The target was small ribosomal subunit protein uS10c.

Target sequence: MKIRLQIKAYDYRLMNQVCDKICSIVTLTNANLKGPVPLPTRRKIYCVLRSPHVNKDAREHFEIKTYKRLIDIQNSSLQTIDSLKQLNLPAGIDLCVNFI

Starting antibody Fv, numbered sequentially along each chain: VH: EVQLQESGPSLVKPSQTLSLTCSVTGDSVSSDPYSWIRKFPGNKLEYMGYIVDEDDTAYHPSLKSRISITRDTSKNQYYLQLNSVTTEDTATYYCASKLEYVWGAGTTVTVSS VL: DIVLTQSPATLSVTPGDSVSLSCRASQSYSSFFHWYQQKSHESPRLLIKYTATRVSGIPSRFSGSGSGTDFTLSINSVETEDFGMYFCQQDSEEFWTFGGGTKLEIK

Co-folded model of the target and the binder:
């Protein structure tokens, strides 16, 4: 049974922690791990006024990046699935699970 | 086991479009992100980009205005298009699986008048 | 951009010698670092993934180590079939980045 995980996060270090936990679970439950591999980073750029005056040269730009990674798990067991379901995901992580 | 094979022209004239095909066997082209990579004379490797699906592609910023990567799931193939080539685009081009780190044999493309 | 610097550029050895190939990254990575072998007229072949995990079918004389920005591929008792180019690669960024390579050649 093949499972595909897509993980999204705004924090690169938090993403690494979650990926490490997932990889540990897969290894401990004797499933086969493929990845993690990074996928396209989504960027949103916002333009805001830097100060309350009308001078448009005072504009600032900031960006929000959404990091995304793909992990495939092969030869997963019910133990693998149960362990992943019990995984405590920190705030700021979005995990999508697809069976394939 | 996944296997990859590049095909396309070995000679392209400057200002033309380079088009290459990667044929995938042993796995579905839709089940893995697939990449294009090139090796210049002098052994420098450059990652060009990859495709996850038709709406989810990523291209290296240095190529973004000239590159297109597409796929055809019915033929189990994916494709590279590189527009407006110059002699600096002369390289060996590889397709590769992003999840399995498997590379094709490579195809050498020379850009010359 | 991430820069991978490999050293030495060329390493001349006699079969039976043990060698270490170095790769230094401009930024710190913990798990997305890989090593390839490329012989003349062949495609790159993955040897080590995620710093230290030997790929199935790769001889045990190959091993990887490293942390932070410093990574090493070790070949214990080089065999004649091992001569060729070696590349380090990272994929913790969206795009793969490669080192310039180390040529392993017979002395």

All structures and binding outcomes here are predictions from modelled interfaces, not measurements.

The first design made the CDR-H3 change heavy-chain Glu100→Asp, and predicted binding was improved. The glutamate had rested against target Lys34 and formed a salt bridge with it. Aspartate kept the bridge without the packing, so the shorter acid appeared sufficient, although the contacts did not show why it was preferred. This became the running best.

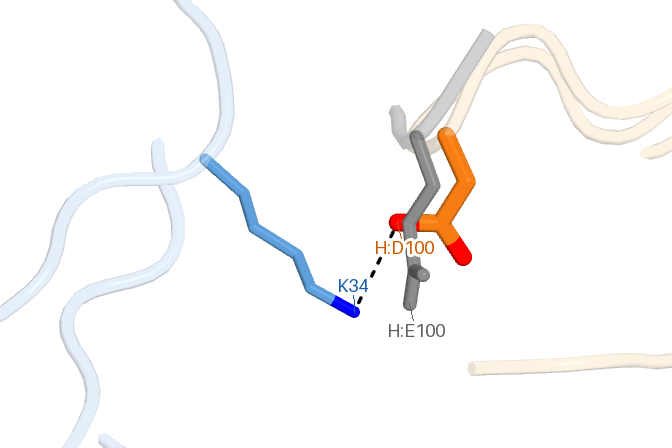
Heavy-chain Glu100→Asp beside target Lys34, with the old side chain in gray, the new one in orange and target residues in blue. Only one of the repeated predictions is pictured each time, with dashes for its possible hydrogen bonds; some don't hold up in repeat predictions, and the text doesn't count them.

Heavy-chain Leu99→Arg, next door in CDR-H3, ranked worse and was dropped. Leucine had lain against the hydrophobic target residues Val37 and Leu70. Arginine retained Val37 and paired with target Asp72, but it left Leu70 and brought a positive charge near target Arg4 and Lys34. Salt bridges from heavy-chain Asp32 and Asp56 also disappeared. Repulsion and poorer packing probably outweighed the new ion pair.

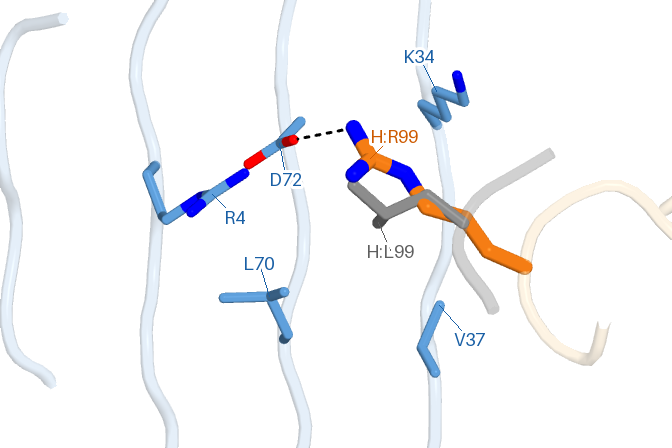
Heavy-chain Leu99→Arg with target Arg4, Lys34, Val37, Leu70 and Asp72.

With heavy-chain Ser31→Ala in CDR-H1, predicted binding was essentially unchanged. Both residues hydrogen-bonded to target Arg4 through their backbone, which likely made the serine hydroxyl dispensable. The running best kept serine.

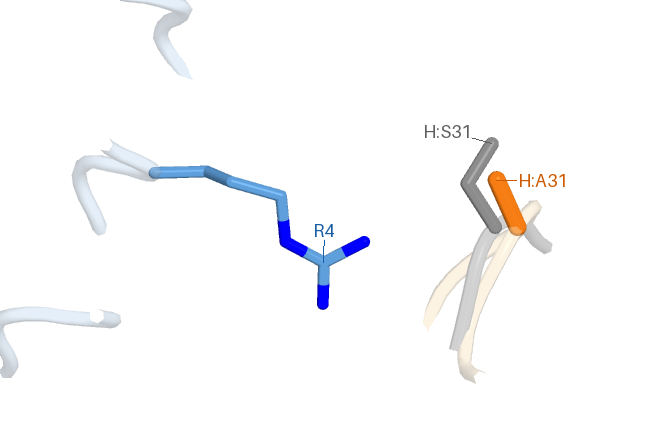
Heavy-chain Ser31→Ala near target Arg4.

Predicted affinity increased when heavy-chain Lys98→Met was combined with light-chain Phe32→Val/Ser92→Arg. In CDR-L3, serine had only grazed target Pro38, whereas arginine reached a target helix, lying against Asn16 and forming a salt bridge with Asp20. Its backbone also hydrogen-bonded to target Arg69. In CDR-L1, valine gave up phenylalanine's packing against target Pro36, Pro38 and Arg69, retaining only a light touch on Pro36. Methionine in CDR-H3 met target Val37 as lysine had, but without a charge. This design alone could not divide the credit, and all three changes entered the running best.

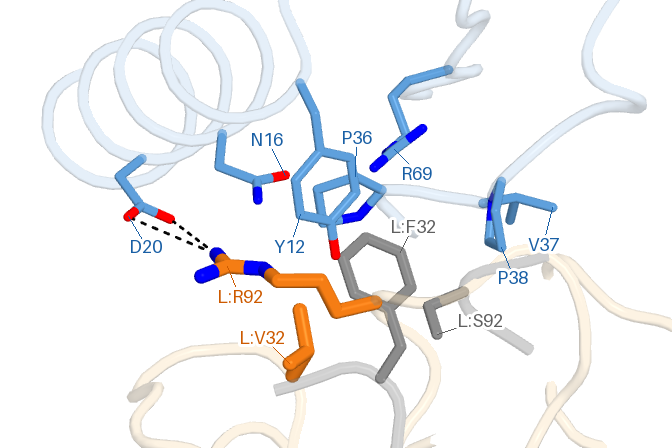
Light-chain Ser92→Arg/Phe32→Val with target Asn16, Asp20, Pro36, Pro38 and Arg69.

The calculation disfavored light-chain Glu94→Asp in CDR-L3. Glutamate had hydrogen-bonded to the backbone of target Thr41, while aspartate, one methylene shorter, only brushed Pro40 and Thr41. The antibody settled into a different position, and light-chain Arg92 lost its hold on target Asn16, Asp20 and Arg69. Reach seemed to matter here as well as charge, and glutamate stayed.

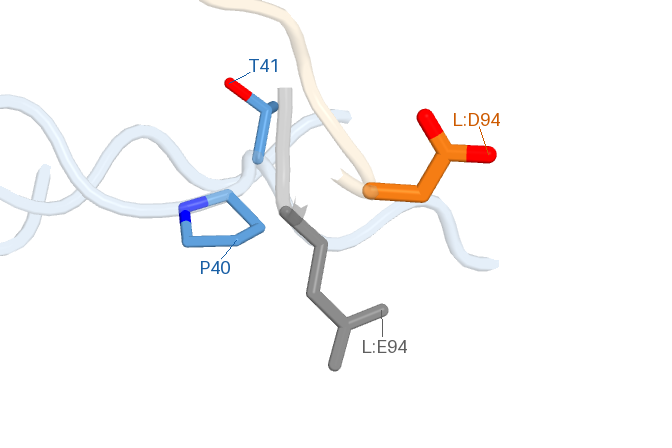
Light-chain Glu94→Asp near target Pro40 and Thr41, with the old binder superimposed on the new pose.

Heavy-chain Val52→Asp in CDR-H2 left predicted binding about the same. Valine had been at the fringe of target Leu39 and Pro40. Aspartate sat against Pro40 and formed a salt bridge with target Lys68, and heavy-chain Glu54 paired with target Arg42 and Lys68. However, heavy-chain Tyr50 lost its hydrogen bond to the backbone of target Pro38. That loss, with the cost of stripping water from charged groups, may have cancelled the gains. The change was not adopted.

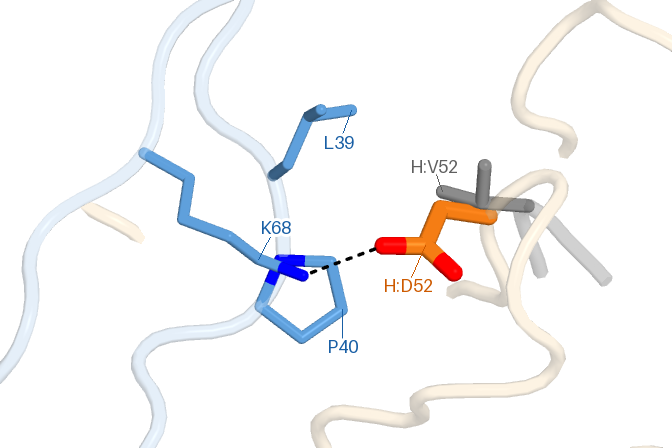
Heavy-chain Val52→Asp with target Leu39, Pro40 and Lys68.

Predicted binding was reduced by light-chain Tyr50→Phe in CDR-L2. Tyrosine had rested on target Leu33 and Gly35 and hydrogen-bonded to the backbone of both. Phenylalanine still lay against Gly35 and the adjacent Pro36, but had no hydroxyl to make those bonds. Light-chain Glu93 also lost a hydrogen bond to target Tyr12. This stretch of target backbone appeared to need a polar partner as well as a ring, so tyrosine was retained.

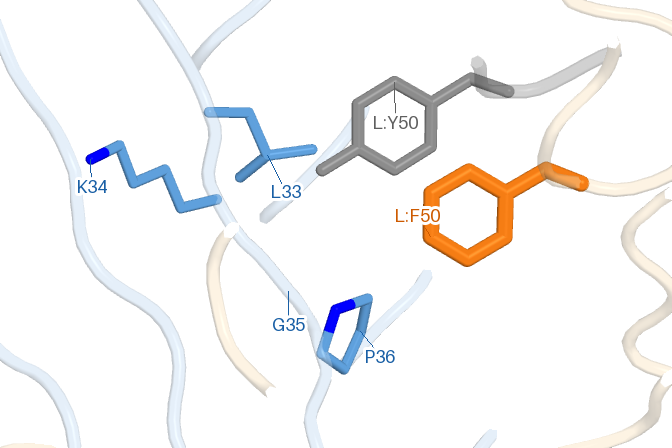
Light-chain Tyr50→Phe along target Leu33, Lys34, Gly35 and Pro36.

Heavy-chain Tyr101→Lys in CDR-H3 ranked better and became the running best. Tyrosine had made only marginal contact with target Gly35, and lysine made no lasting contact at all. Heavy-chain Pro33 did gain packing against target Val37, so the effect may have been indirect, but the contacts offered no clear explanation.

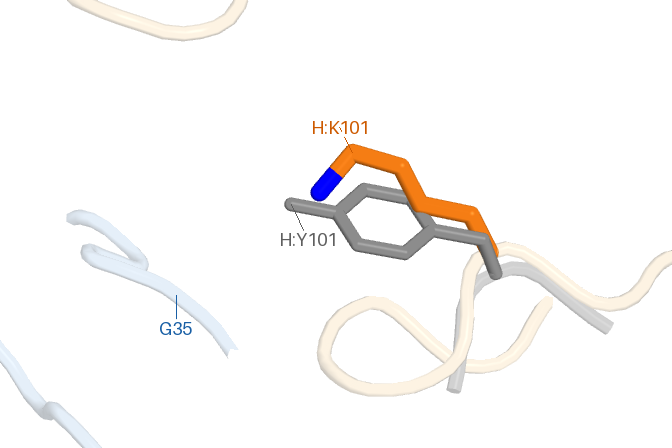
Heavy-chain Tyr101→Lys near target Gly35.

The next design combined heavy-chain Ala58→Asp with light-chain Asp91→Thr/Glu94→Asp, and predicted affinity decreased. Alanine in CDR-H2 had sat against target Pro40, a contact that aspartate did not hold. Light-chain position 91 was peripheral with either residue. Shortening light-chain Glu94 removed both its hydrogen bond to the target Thr41 backbone and a salt bridge with target Arg43. That change had already been disfavored alone, making it a likely contributor. None of the three was kept.

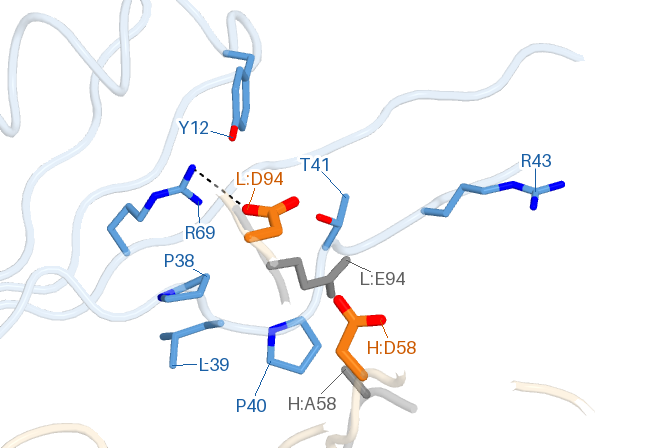
Light-chain Glu94→Asp and heavy-chain Ala58→Asp with target Pro40, Thr41 and Arg43.

Heavy-chain Val52→Asp was tried again, now alongside heavy-chain Lys101, and made no appreciable difference to predicted binding. It exchanged valine's contact with target Leu39 for packing against Pro40 and a salt bridge with Lys68. As before, heavy-chain Glu54 gained ion pairs while heavy-chain Tyr50 lost its bond to target Pro38. The trade again looked even, and the running best stood.

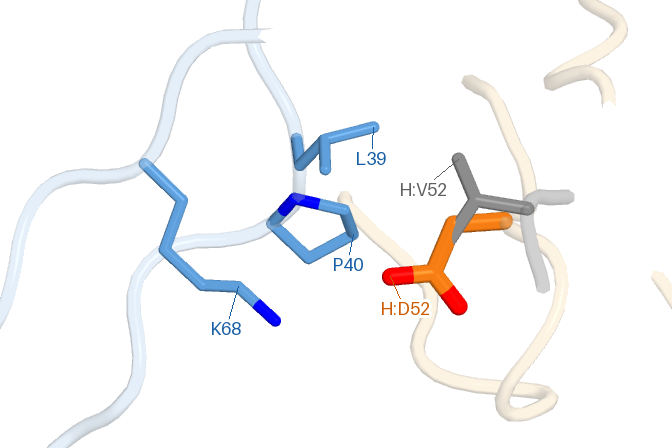
Heavy-chain Val52→Asp beside target Leu39, Pro40 and Lys68.

The reversion light-chain Arg92→Ser ranked worse. Serine could hydrogen-bond to target Arg69 through its backbone, but the packing against target Asn16 and the salt bridge with Asp20 were gone. By isolating one part of the earlier triple change, this design showed that arginine contributed to the prediction, probably because it was long enough to carry a positive charge to the helix. Arginine remained.

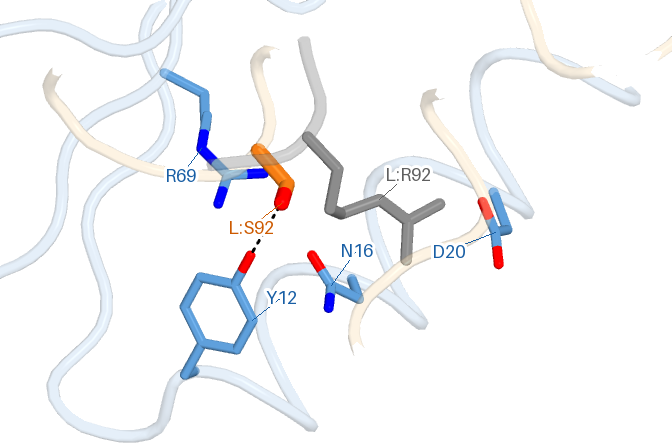
Light-chain Arg92→Ser with target Tyr12, Asn16, Asp20 and Arg69.

Predicted binding was greatly reduced by heavy-chain Pro33→Leu/Met98→Val/Leu99→Val. Proline in CDR-H1 had touched target Val37 and Leu70, whereas leucine met Leu39 instead. Valine at 98 scarcely reached target Val37. At 99, leucine had spanned target Lys34, Val37, Leu70 and Asp72, and valine kept only Lys34. Heavy-chain Ser31 and Asp32 also lost their bonds to target Arg4. All the replacements were hydrophobic, which suggested that this patch depended on shape and length too. The set was discarded.

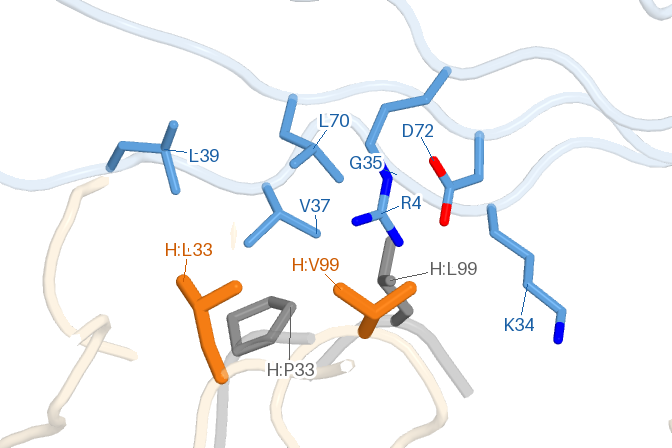
Heavy-chain Leu99→Val/Pro33→Leu with target Arg4, Lys34, Val37, Leu39, Leu70 and Asp72.

Heavy-chain Asp100→Gln together with light-chain Arg92→Phe/Glu93→Tyr ranked far worse and was not carried forward. Glutamine replaced the salt bridge to target Lys34 with a hydrogen bond and packing. Phenylalanine lay against target Met15 and Asn16 but could not pair with Asp20, and tyrosine at 93 was as peripheral as glutamate had been. The salt bridge from light-chain Glu94 to target Arg43 vanished too. Lost charge pairing was a plausible cause, though the shares of the individual changes were unknown.

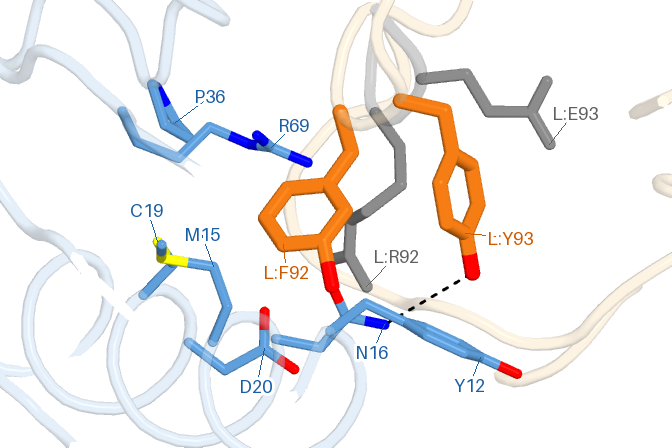
Light-chain Arg92→Phe/Glu93→Tyr with target Tyr12, Met15, Asn16, Asp20 and Arg69.

For heavy-chain Asp56→Phe in CDR-H2, predicted affinity decreased. Both residues lay against target Pro40, but only aspartate formed a salt bridge with Lys68. Nearby contacts went as well: heavy-chain Tyr50 with target Leu39, heavy-chain Ala58 with Pro40, and light-chain Glu94 with the Thr41 backbone. The bulky ring may have disturbed how its neighbours fitted this target loop. The running best kept aspartate.

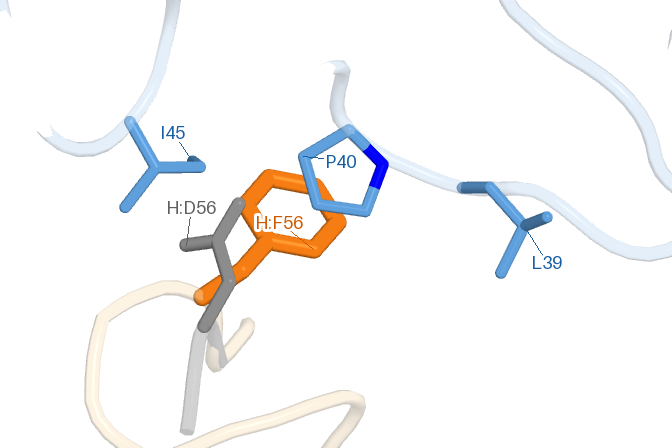
Heavy-chain Asp56→Phe near target Leu39, Pro40 and Ile45, with the old binder superimposed on the new pose.

The calculation strongly disfavored heavy-chain Pro33→Val/Leu99→Tyr combined with light-chain Arg92→Val. Valine at 33 only skimmed target Val37 and Leu70, where proline had packed. Tyrosine hydrogen-bonded to target Asp72 and reached Gly35 but lost Leu70. Light-chain Val92 touched target Tyr12 in place of Asn16 and Asp20. The antibody moved on the target, and heavy-chain Ser31 and Asp32 let go of target Arg4. Weakening the hydrophobic patch and the helix contact together probably explained the size of the drop. These changes were rejected.

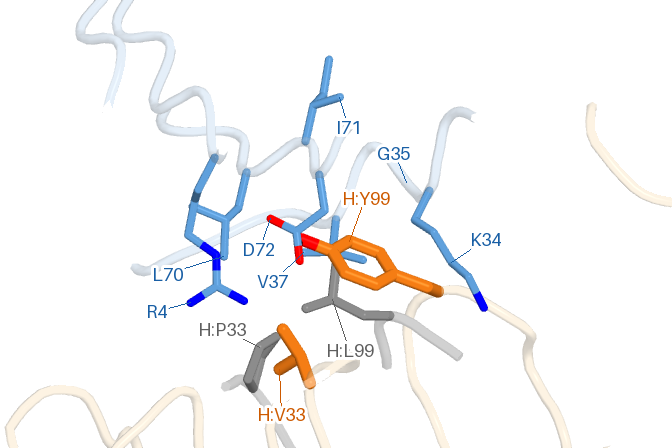
Heavy-chain Leu99→Tyr/Pro33→Val with target Arg4, Lys34, Gly35, Val37, Leu70 and Asp72.

With heavy-chain Ser31→Gln/Val52→Asp/Asp53→Leu, predicted binding was improved. Glutamine maintained a hydrogen bond to target Arg4, through its backbone. Aspartate at 52 again left target Leu39 for Pro40 and Lys68. At 53, where aspartate had made no stable contact, leucine now covered Leu39. Since Val52→Asp alone had been neutral, the gain seemed to require at least one of the other changes. Leucine taking over the vacated hydrophobic contact was a reasonable but untested explanation. All three joined the running best.

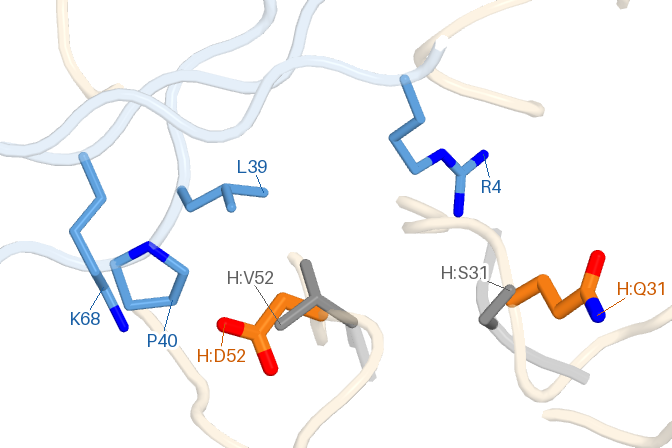
Heavy-chain Val52→Asp/Ser31→Gln with target Arg4, Leu39, Pro40 and Lys68.

Heavy-chain Asp56→Ser ranked about level with the running best and was not adopted. Serine preserved the contact with target Pro40 and gave up the salt bridge with Lys68. That bridge appeared dispensable here, perhaps because heavy-chain Asp52 now paired with the same lysine. The earlier phenylalanine result could therefore have reflected bulk, the lack of that backup, or both.

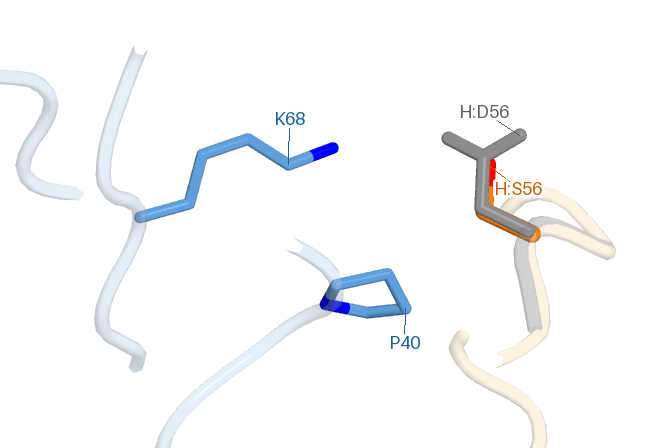
Heavy-chain Asp56→Ser with target Pro40 and Lys68.

Heavy-chain Gln31→Ser/Ala58→Asp with light-chain Glu94→Asp reduced predicted binding. Position 31 kept its backbone bond to target Arg4, and aspartate at 58 still touched target Pro40, although it put a charge against a nonpolar ring. Light-chain Asp94 hydrogen-bonded to target Thr41, but lacked glutamate's bond to that residue's backbone and its salt bridge with Arg43. As in the other designs containing it, the shorter acid was a likely contributor. The running best was left as it was.

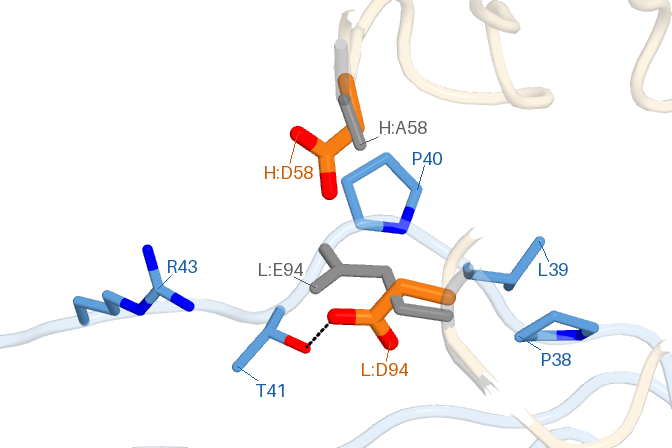
Light-chain Glu94→Asp and heavy-chain Ala58→Asp near target Pro38, Leu39, Pro40, Thr41 and Arg43.

The best design overall carried heavy-chain Ser31→Gln/Val52→Asp/Asp53→Leu/Lys98→Met/Glu100→Asp/Tyr101→Lys and light-chain Phe32→Val/Ser92→Arg. It ranked far better than the starting antibody, and its interface was predicted with confidence.

Its sequence: VH: EVQLQESGPSLVKPSQTLSLTCSVTGDSVSQDPYSWIRKFPGNKLEYMGYIDLEDDTAYHPSLKSRISITRDTSKNQYYLQLNSVTTEDTATYYCASMLDKVWGAGTTVTVSS VL: DIVLTQSPATLSVTPGDSVSLSCRASQSYSSVFHWYQQKSHESPRLLIKYTATRVSGIPSRFSGSGSGTDFTLSINSVETEDFGMYFCQQDREEFWTFGGGTKLEIK

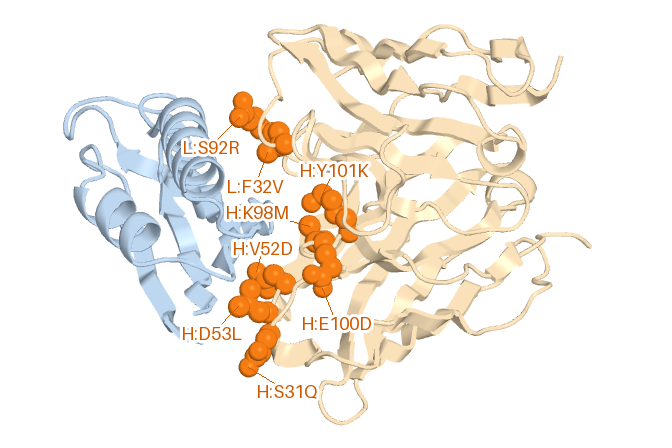
The whole final complex, with the target in pale blue, the antibody in pale orange and side chains that differ from the start as orange spheres.

Overall, the predictions favored closely fitting nonpolar side chains over target Val37, Leu39, Pro40 and Leu70. Heavy-chain Pro33 and Leu99 covered Leu70 and its surroundings, supported by Tyr50, Leu53, Ala58 and Met98 of the same chain. Around that patch, they favored complementary charges of suitable length: heavy-chain Asp100 for target Lys34, light-chain Arg92 for target Asp20, and light-chain Glu94 for target Arg43 and the Thr41 backbone. Light-chain position 50 did better with tyrosine, whose hydroxyl could bond to the backbone of target Leu33 and Gly35. Heavy-chain Asp32 and the backbone at 31 held target Arg4, and one nearby acid seemed enough for target Lys68.

The calculation disfavored a positive charge at heavy-chain 99, a bulky ring at heavy-chain 56, a shorter acid at light-chain 94, and loss of the light-chain Tyr50 hydroxyl or Arg92 side chain. The largest predicted losses came from combinations that replaced heavy-chain Pro33 and Leu99 together or removed several salt bridges at once.